# A nanobody against the RR06 response regulatory domain

A methionine, with its long, flexible, nonpolar side chain, sat between glutamates on a helix of the target, the response regulatory domain of RR06 from Streptococcus pneumoniae serotype 2. The binder was a nanobody, numbered here sequentially along its chain. All structures and binding effects below were computed, and none were measured.

Target sequence: NILVADDEEMIREGIAAFLTEEGYHVIMAKDGQEVLEKFQDLPIHLMVLDLMMPRKSGFEVLKEINQKHDIPVIVLSALGDETTQSQVFDLYADDHVTKPFSLVLLVKRIKALI

Starting nanobody: QVQLQESGGGLVQAGGSLRLSCAASGNVDSIIVMGWYRQAPGKEREFVASITSGGTTRYADSVKGRFTISRDNAKNTVYLQMNSLKPEDTAVYYCAVLSVDPERGYTYSQYWGQGTQVTVSS

Computed backbone of the complex, before any changes:
């Protein structure tokens, strides 16, 4: 199970569509609260996490998940938040991808981590 | 750029059927996912269905078994066949696409249609 967390609906669905074509089971979350709920309900083996989600930021979610789980995390971020991203990437994330990104390369990065 | 034109919305009685169409134009060779979303008054926009260029489909649980997404590659048109409609299906339905540009390393861009109203009366 791969969790894809992004508040932008079409991007989330695009990632899910590509991963489903590769044979992965994809779990979707639109905000940080849904991420936490999905982790309570389902075994998650990799997370793709958008740091730019409103309300409960991806930073808060990433910290909470890493305290309880040991899974690969790829973070998605917008250009211009590089200082904070560098600190989070060094401590909590296995890979970091800047939006807009290549969907083909994202799938390859996921394969390399599983 | 990709331009989207929806059609096929309207008023229908519960239990009835409608078929939505969304024709894509412009730089259509780069489209990798086409899909449908809907937004009812006072609610957030929600996913309905998607289809990839390879034919893989995905549906929201609320519409599985009642809605069918399909694609005509020659016309770059996606269809949503909506059967057994319920008043809860009343919403503005938006066509959306995700495209990638091979010249830019397959970086995505997303486009949305203007929306078409579907109203299901009891």

In the starting model, the target's Met10 was surrounded by the binder's Val33, Tyr37, Ala96, Leu98 and Gln110. The binder's CDR3 ran along the target loop containing Pro100 and Phe101, while its CDR2 faced the target's Glu13 and Glu21. Each step was made on, and compared with, the best design so far, called the working design.

## Step 1: Gly105Asp and Thr107Leu

These CDR3 substitutions were predicted to improve binding. Asp105 kept the glycine's backbone hydrogen bond to the target's Ser102, and added packing and a backbone hydrogen bond with target Val104. Leu107, like threonine, lay against target Pro100 and Phe101, whose nonpolar rings plausibly suited a leucine.

Nearby, binder Tyr106 reached target Phe18 as binder Ile32 left it. Binder Leu98 gained target Ile11, while binder Tyr37 and Gln110 each lost some packing. Neither substitution could be credited alone, and both entered the working design.

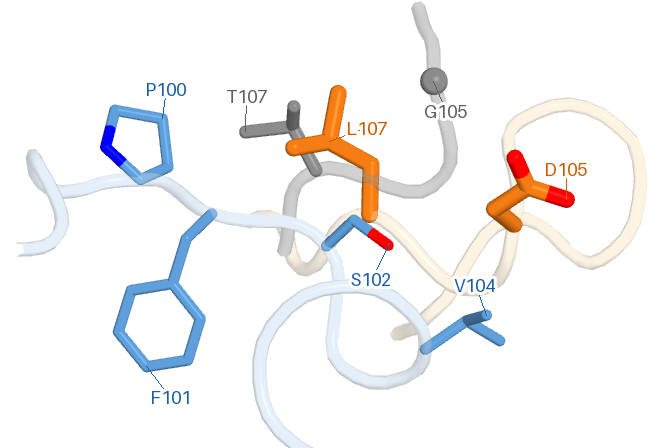
Gly105Asp and Thr107Leu beside target Pro100, Phe101, Ser102 and Val104, with old side chains gray, new ones orange and target residues blue. Dashes in these pictures mark polar contacts in a single prediction; the text counts only contacts that most of the models share.

## Step 2: Ser50Thr, Tyr106Leu and Gln110Trp

This combination was expected to hurt badly, and no reliable bound structure emerged. Ser50 in CDR2 and Gln110 in CDR3 had only grazed the target. Tyr106 had packed against target Phe18 and Val104, with a backbone hydrogen bond to Leu103. Losing its ring may have mattered, as may the tryptophan's bulk. The variant was dropped.

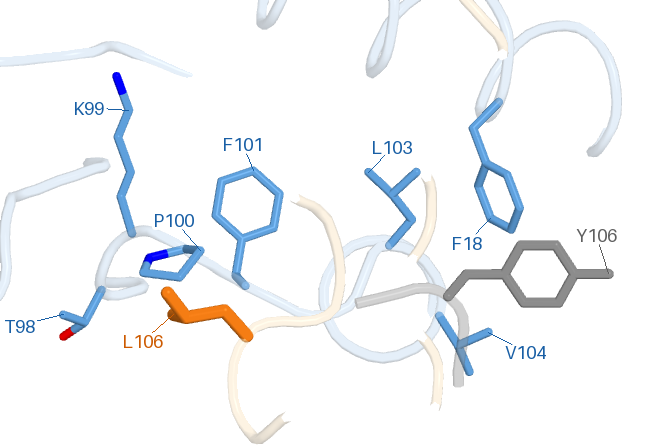
Tyr106Leu laid onto the earlier pose, near target Phe18, Leu103 and Val104.

## Step 3: Arg58His and Gln110Leu

Binding was predicted to improve with this pair. In CDR2, Arg58 had formed a salt bridge with target Glu13. His58 made a hydrogen bond instead and still packed against the glutamate, suggesting that the bridge was dispensable. In CDR3, Leu110 settled against target Met10, a nonpolar partner that the glutamine had by then only brushed. Both were carried forward.

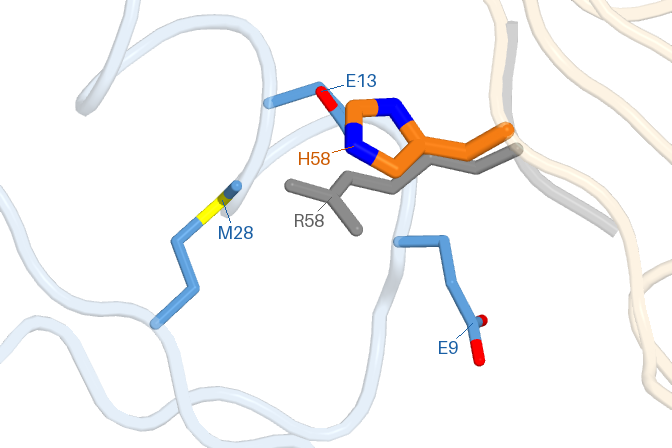
Arg58His with target Glu9, Glu13 and Met28.

## Step 4: Thr52Asn and Tyr106Val

Together these were predicted to impair binding severely, leaving no trustworthy pose. Thr52 in CDR2 had been making only marginal contact with target Glu13, so suspicion fell more on position 106. A short, branched valine would struggle to span target Phe18 and Val104 as the tyrosine had. Neither was kept.

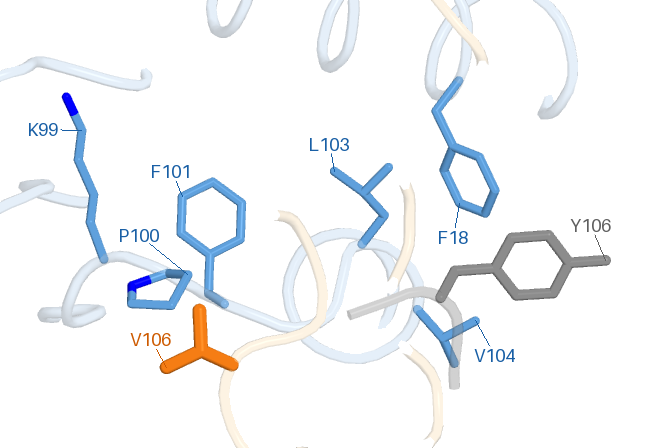
Tyr106Val superimposed on the earlier pose, beside target Phe18, Leu103 and Val104.

## Step 5: Ala96Tyr and Arg104Asn

These CDR3 substitutions were expected to hurt greatly, and the binder could not be placed with confidence. Its Arg104 had scarcely reached target Ser102, whereas Ala96 had sat directly against target Met10. Where a methyl group already met the methionine, a tyrosine ring may have had no room. The working design stood.

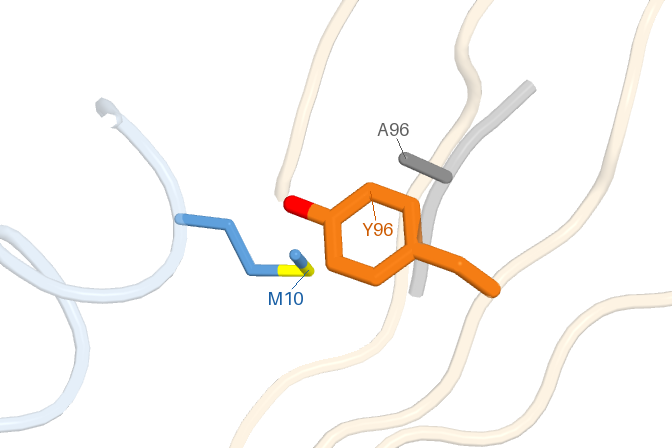
Ala96Tyr next to target Met10.

## Step 6: Leu98Val, Tyr106Asn and Leu107Ile

This CDR3 trio was predicted to impair binding sharply. The shorter Val98 still touched target Met10 but no longer Ile11. Ile107 exchanged target Pro100 for Ser102 while retaining Phe101. Asn106 kept the tyrosine's partners, although a small polar amide probably covered them less well.

Binder Asp105 also lost its hold on target Val104, and binder Leu110 left Met10. The nonpolar interface had thinned in several places, and the variant was rejected.

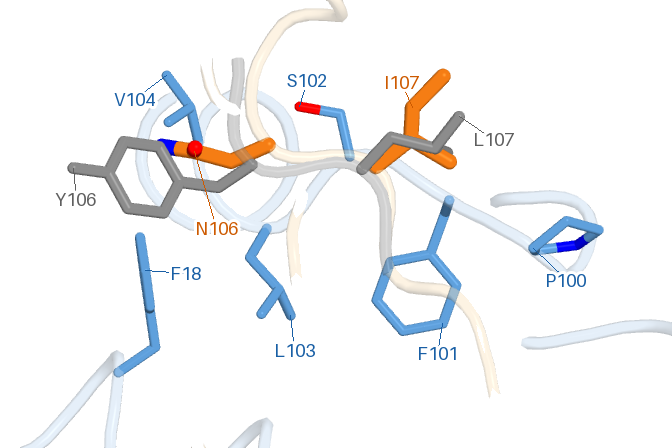
Tyr106Asn and Leu107Ile among target Phe18, Pro100, Phe101, Ser102, Leu103 and Val104.

## Step 7: Tyr106Gly and Leu107Thr

The pair was expected to hurt. Gly106 preserved the backbone hydrogen bond with target Leu103 but had no side chain to pack on Phe18 or Val104. Neighbouring Asp105 lost its contacts with target Val104 too. Thr107, the starting residue, still met target Pro100 and Phe101.

The contacts did not explain why this variant suffered less than those with milder replacements of Tyr106. It too was set aside.

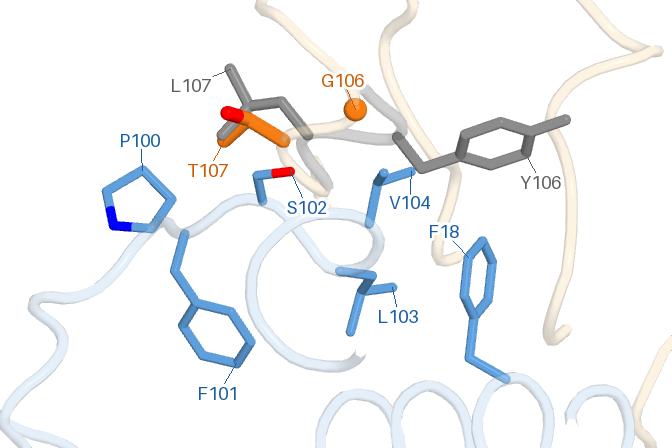
Tyr106Gly and Leu107Thr facing target Phe18, Pro100, Phe101 and Val104.

## Step 8: Asp105Phe and Leu107Met

These were predicted to leave binding about unchanged. Phe105 retained the backbone hydrogen bonds to target Ser102 and Val104 but gave up packing on Val104. Met107 covered target Pro100 and Phe101 as leucine had. Unless opposing effects cancelled, position 105 seemed to work largely through its backbone, and 107 tolerated another flexible nonpolar residue. The working design kept Asp105 and Leu107.

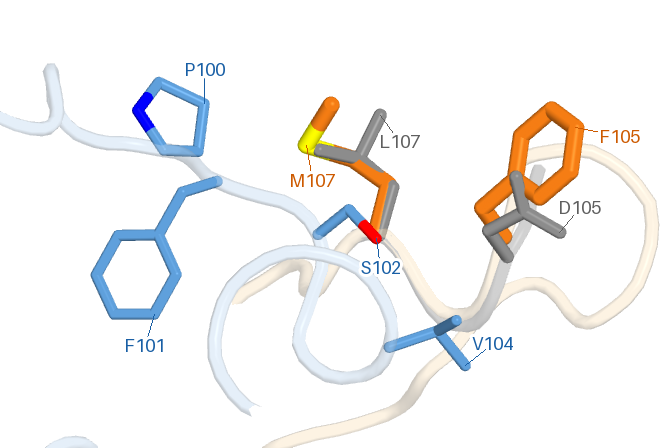
Asp105Phe and Leu107Met alongside target Pro100, Phe101, Ser102 and Val104.

## Step 9: Ile32Leu, His58Tyr and Asp105Glu

This set was expected to help. Glu105, one methylene longer than aspartate, preserved the earlier contacts, added packing on target Leu105 and formed a salt bridge with target Lys108. Tyr58 gave up the hydrogen bond to target Glu13 but packed on both Glu13 and Met28, while binder Ser50 now hydrogen-bonded to that glutamate. In CDR1, Leu32 touched target Gly14 just as isoleucine had.

Binder Tyr37 lost a hydrogen bond to the backbone of target Met10, and binder Leu110 lost its packing there. The longer reach at 58 and 105 plausibly outweighed these losses, and all three substitutions joined the working design.

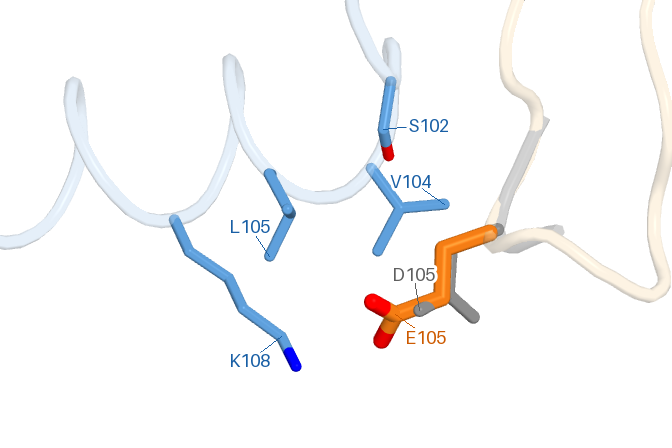
Asp105Glu with target Ser102, Val104, Leu105 and Lys108.

## Step 10: Val97Trp, Leu98Ile and Tyr106Lys

These CDR3 changes were predicted to impair binding heavily, and no dependable complex resulted. A bulky tryptophan replaced a valine that had barely reached target Met10. Isoleucine altered the shape that had fitted against target Met10 and Ile11, and lysine brought a charge to the position facing target Phe18 and Val104. Any of these could have been responsible, and none was retained.

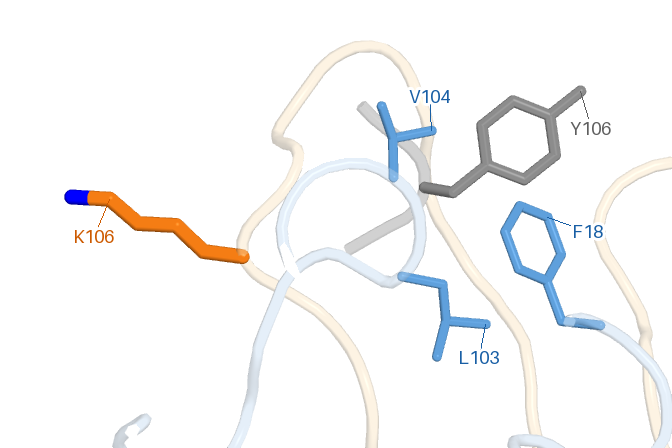
Tyr106Lys placed on the earlier pose, with target Phe18, Leu103 and Val104.

## Step 11: Leu32Phe, Gly35His and Tyr108Glu

The combination was expected to hurt considerably and gave no credible pose. Tyr108 in CDR3 had packed against target Ile11, Pro100 and Phe101, with a backbone hydrogen bond to Phe101. Such nonpolar surroundings would poorly accommodate a carboxylate. The larger CDR1 residues may also have crowded target Gly14 and Met10. The variant was discarded.

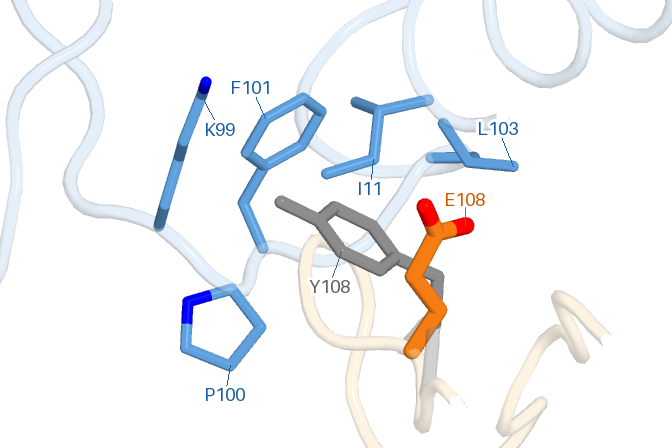
Tyr108Glu overlaid on the earlier pose, near target Ile11, Pro100 and Phe101.

## Step 12: Gly35Phe, Leu98Asp and Tyr108Leu

Binding was predicted to be greatly impaired, with the binder's placement left uncertain. Asp98 put a charge where leucine had met target Met10 and Ile11, and Leu108 removed the ring beside target Pro100 and Phe101. Phe35 added bulk where glycine had just reached Met10. The causes could not be separated, and nothing was carried forward.

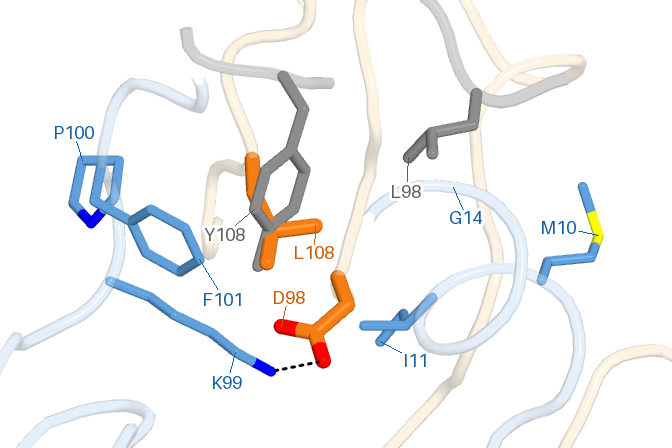
Leu98Asp and Tyr108Leu with target Met10, Ile11, Pro100 and Phe101.

## Step 13: Tyr58Pro, Leu107Met and Tyr108Phe

This trio was expected to hurt substantially, and it yielded no convincing pose. Met107 had appeared tolerable in step 8, and Phe108 lacked only the tyrosine's hydroxyl. Pro58 was more drastic, removing the ring that lay on target Glu13 and Met28 and perhaps distorting the binder's strand. A role for the hydroxyl at 108 remained possible. The working design was unchanged.

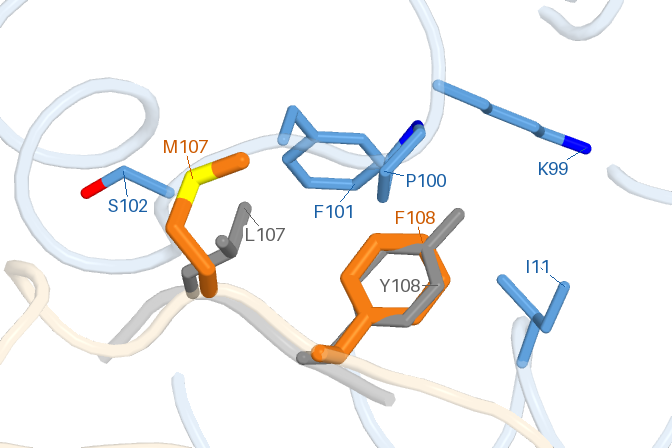
Leu107Met and Tyr108Phe beside target Ile11, Pro100, Phe101 and Ser102.

## Step 14: Leu98Thr and Tyr108Ile

These substitutions were predicted to impair binding markedly, despite some new contacts. Thr98 traded packing on target Met10 and Ile11 for a hydrogen bond to the Met10 backbone. Ile108 kept its contacts with target Ile11 and Phe101 and gained Gly14 and Leu103, but lost Pro100.

Binder Tyr37 gained hydrogen bonds to target Glu8 and the Met10 backbone, and binder Leu110 reached Glu8. Meanwhile, binder Glu105 lost its contacts with target Val104 and Leu105. The gains apparently could not replace the original fit, and the pair was dropped.

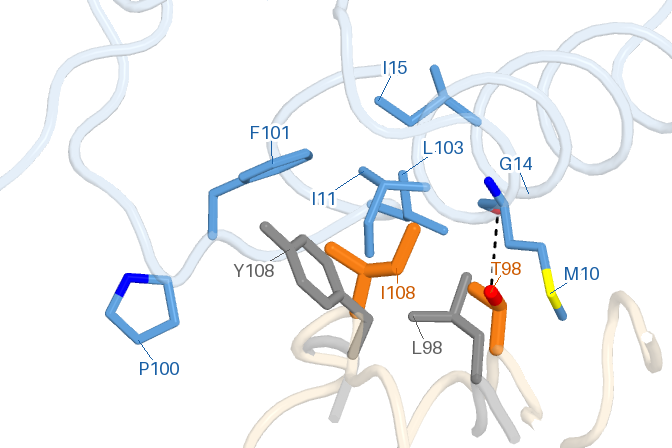
Leu98Thr and Tyr108Ile among target Met10, Ile11, Gly14, Pro100, Phe101 and Leu103.

## Step 15: Tyr58Lys, Arg104Leu and Tyr106Phe

This set was expected to hurt badly, and no reliable pose was found. Lys58 might have paired with target Glu13, but it removed the ring beside Met28. Binder Arg104 had made little contact, and Phe106 retained a ring to offer target Phe18. The earlier contacts did not explain so large a loss, and the variant was not kept.

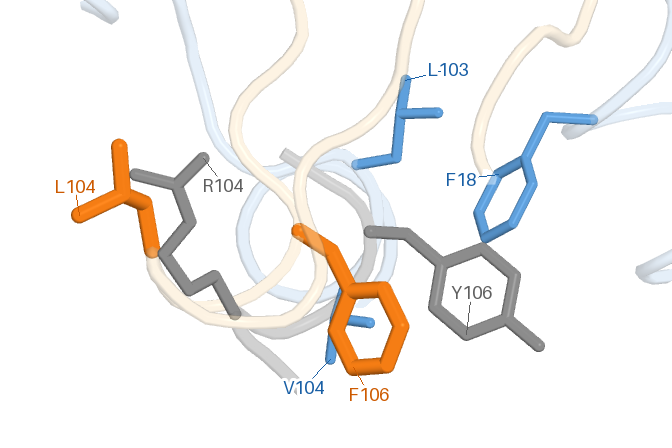
Arg104Leu and Tyr106Phe laid onto the earlier pose, with target Phe18, Leu103 and Val104.

## Step 16: Leu98Ile and Leu107Gln

The pair was predicted to impair binding strongly. Ile98 touched target Met10 but, like valine earlier, missed Ile11, suggesting that branching near the backbone fitted poorly here. The polar Gln107 kept target Phe101 but lost Pro100 and Ser102, and binder Glu105 slipped off target Leu105. Neither substitution was adopted.

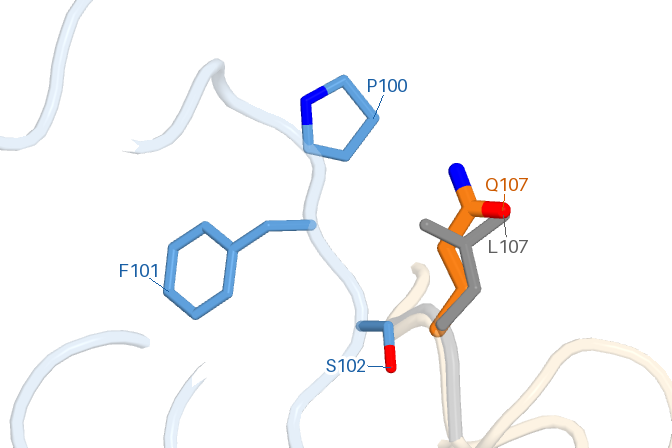
Leu107Gln against target Pro100, Phe101 and Ser102.

## The final design

The best design overall came from step 9 and differed from the start by Ile32Leu, Arg58Tyr, Gly105Glu, Thr107Leu and Gln110Leu. It was predicted to bind far better than the starting nanobody, with moderate confidence in the modelled interface.

Final nanobody: QVQLQESGGGLVQAGGSLRLSCAASGNVDSILVMGWYRQAPGKEREFVASITSGGTTYYADSVKGRFTISRDNAKNTVYLQMNSLKPEDTAVYYCAVLSVDPEREYLYSLYWGQGTQVTVSS

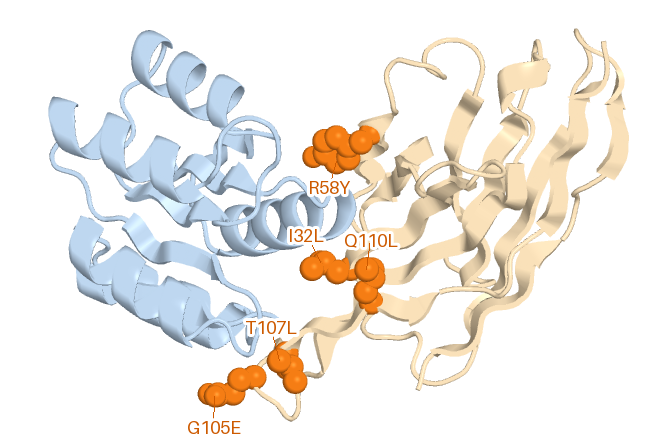
The whole final complex, with the target pale blue, the binder pale orange and side chains that differ from the start as orange spheres.

## What this target wanted from a binder

Substitutions always came in groups, so preferences at single positions remained inferences. The predictions favored a CDR3 whose residues 105, 106 and 108 hydrogen-bonded through their backbone along target Phe101 to Val104. They favored tyrosine at 106 against target Phe18 and Val104, and at 108 against target Ile11, Pro100 and Phe101. Leucine, or perhaps methionine, suited 107, and a glutamate at 105 could reach target Lys108.

Around target Met10, the predictions favored small residues at binder positions 35 and 96, and a leucine at 98 that also reached target Ile11. Near target Glu13 and Met28, they favored tyrosine at binder position 58, with Ser50 supplying a hydrogen bond.

The changes to avoid were added bulk beside target Met10, polar or charged side chains on the nonpolar patches, and replacement of the binder's Leu98, Tyr106 or Tyr108. Every variant that altered any of those three residues, however conservatively, was predicted to bind less well.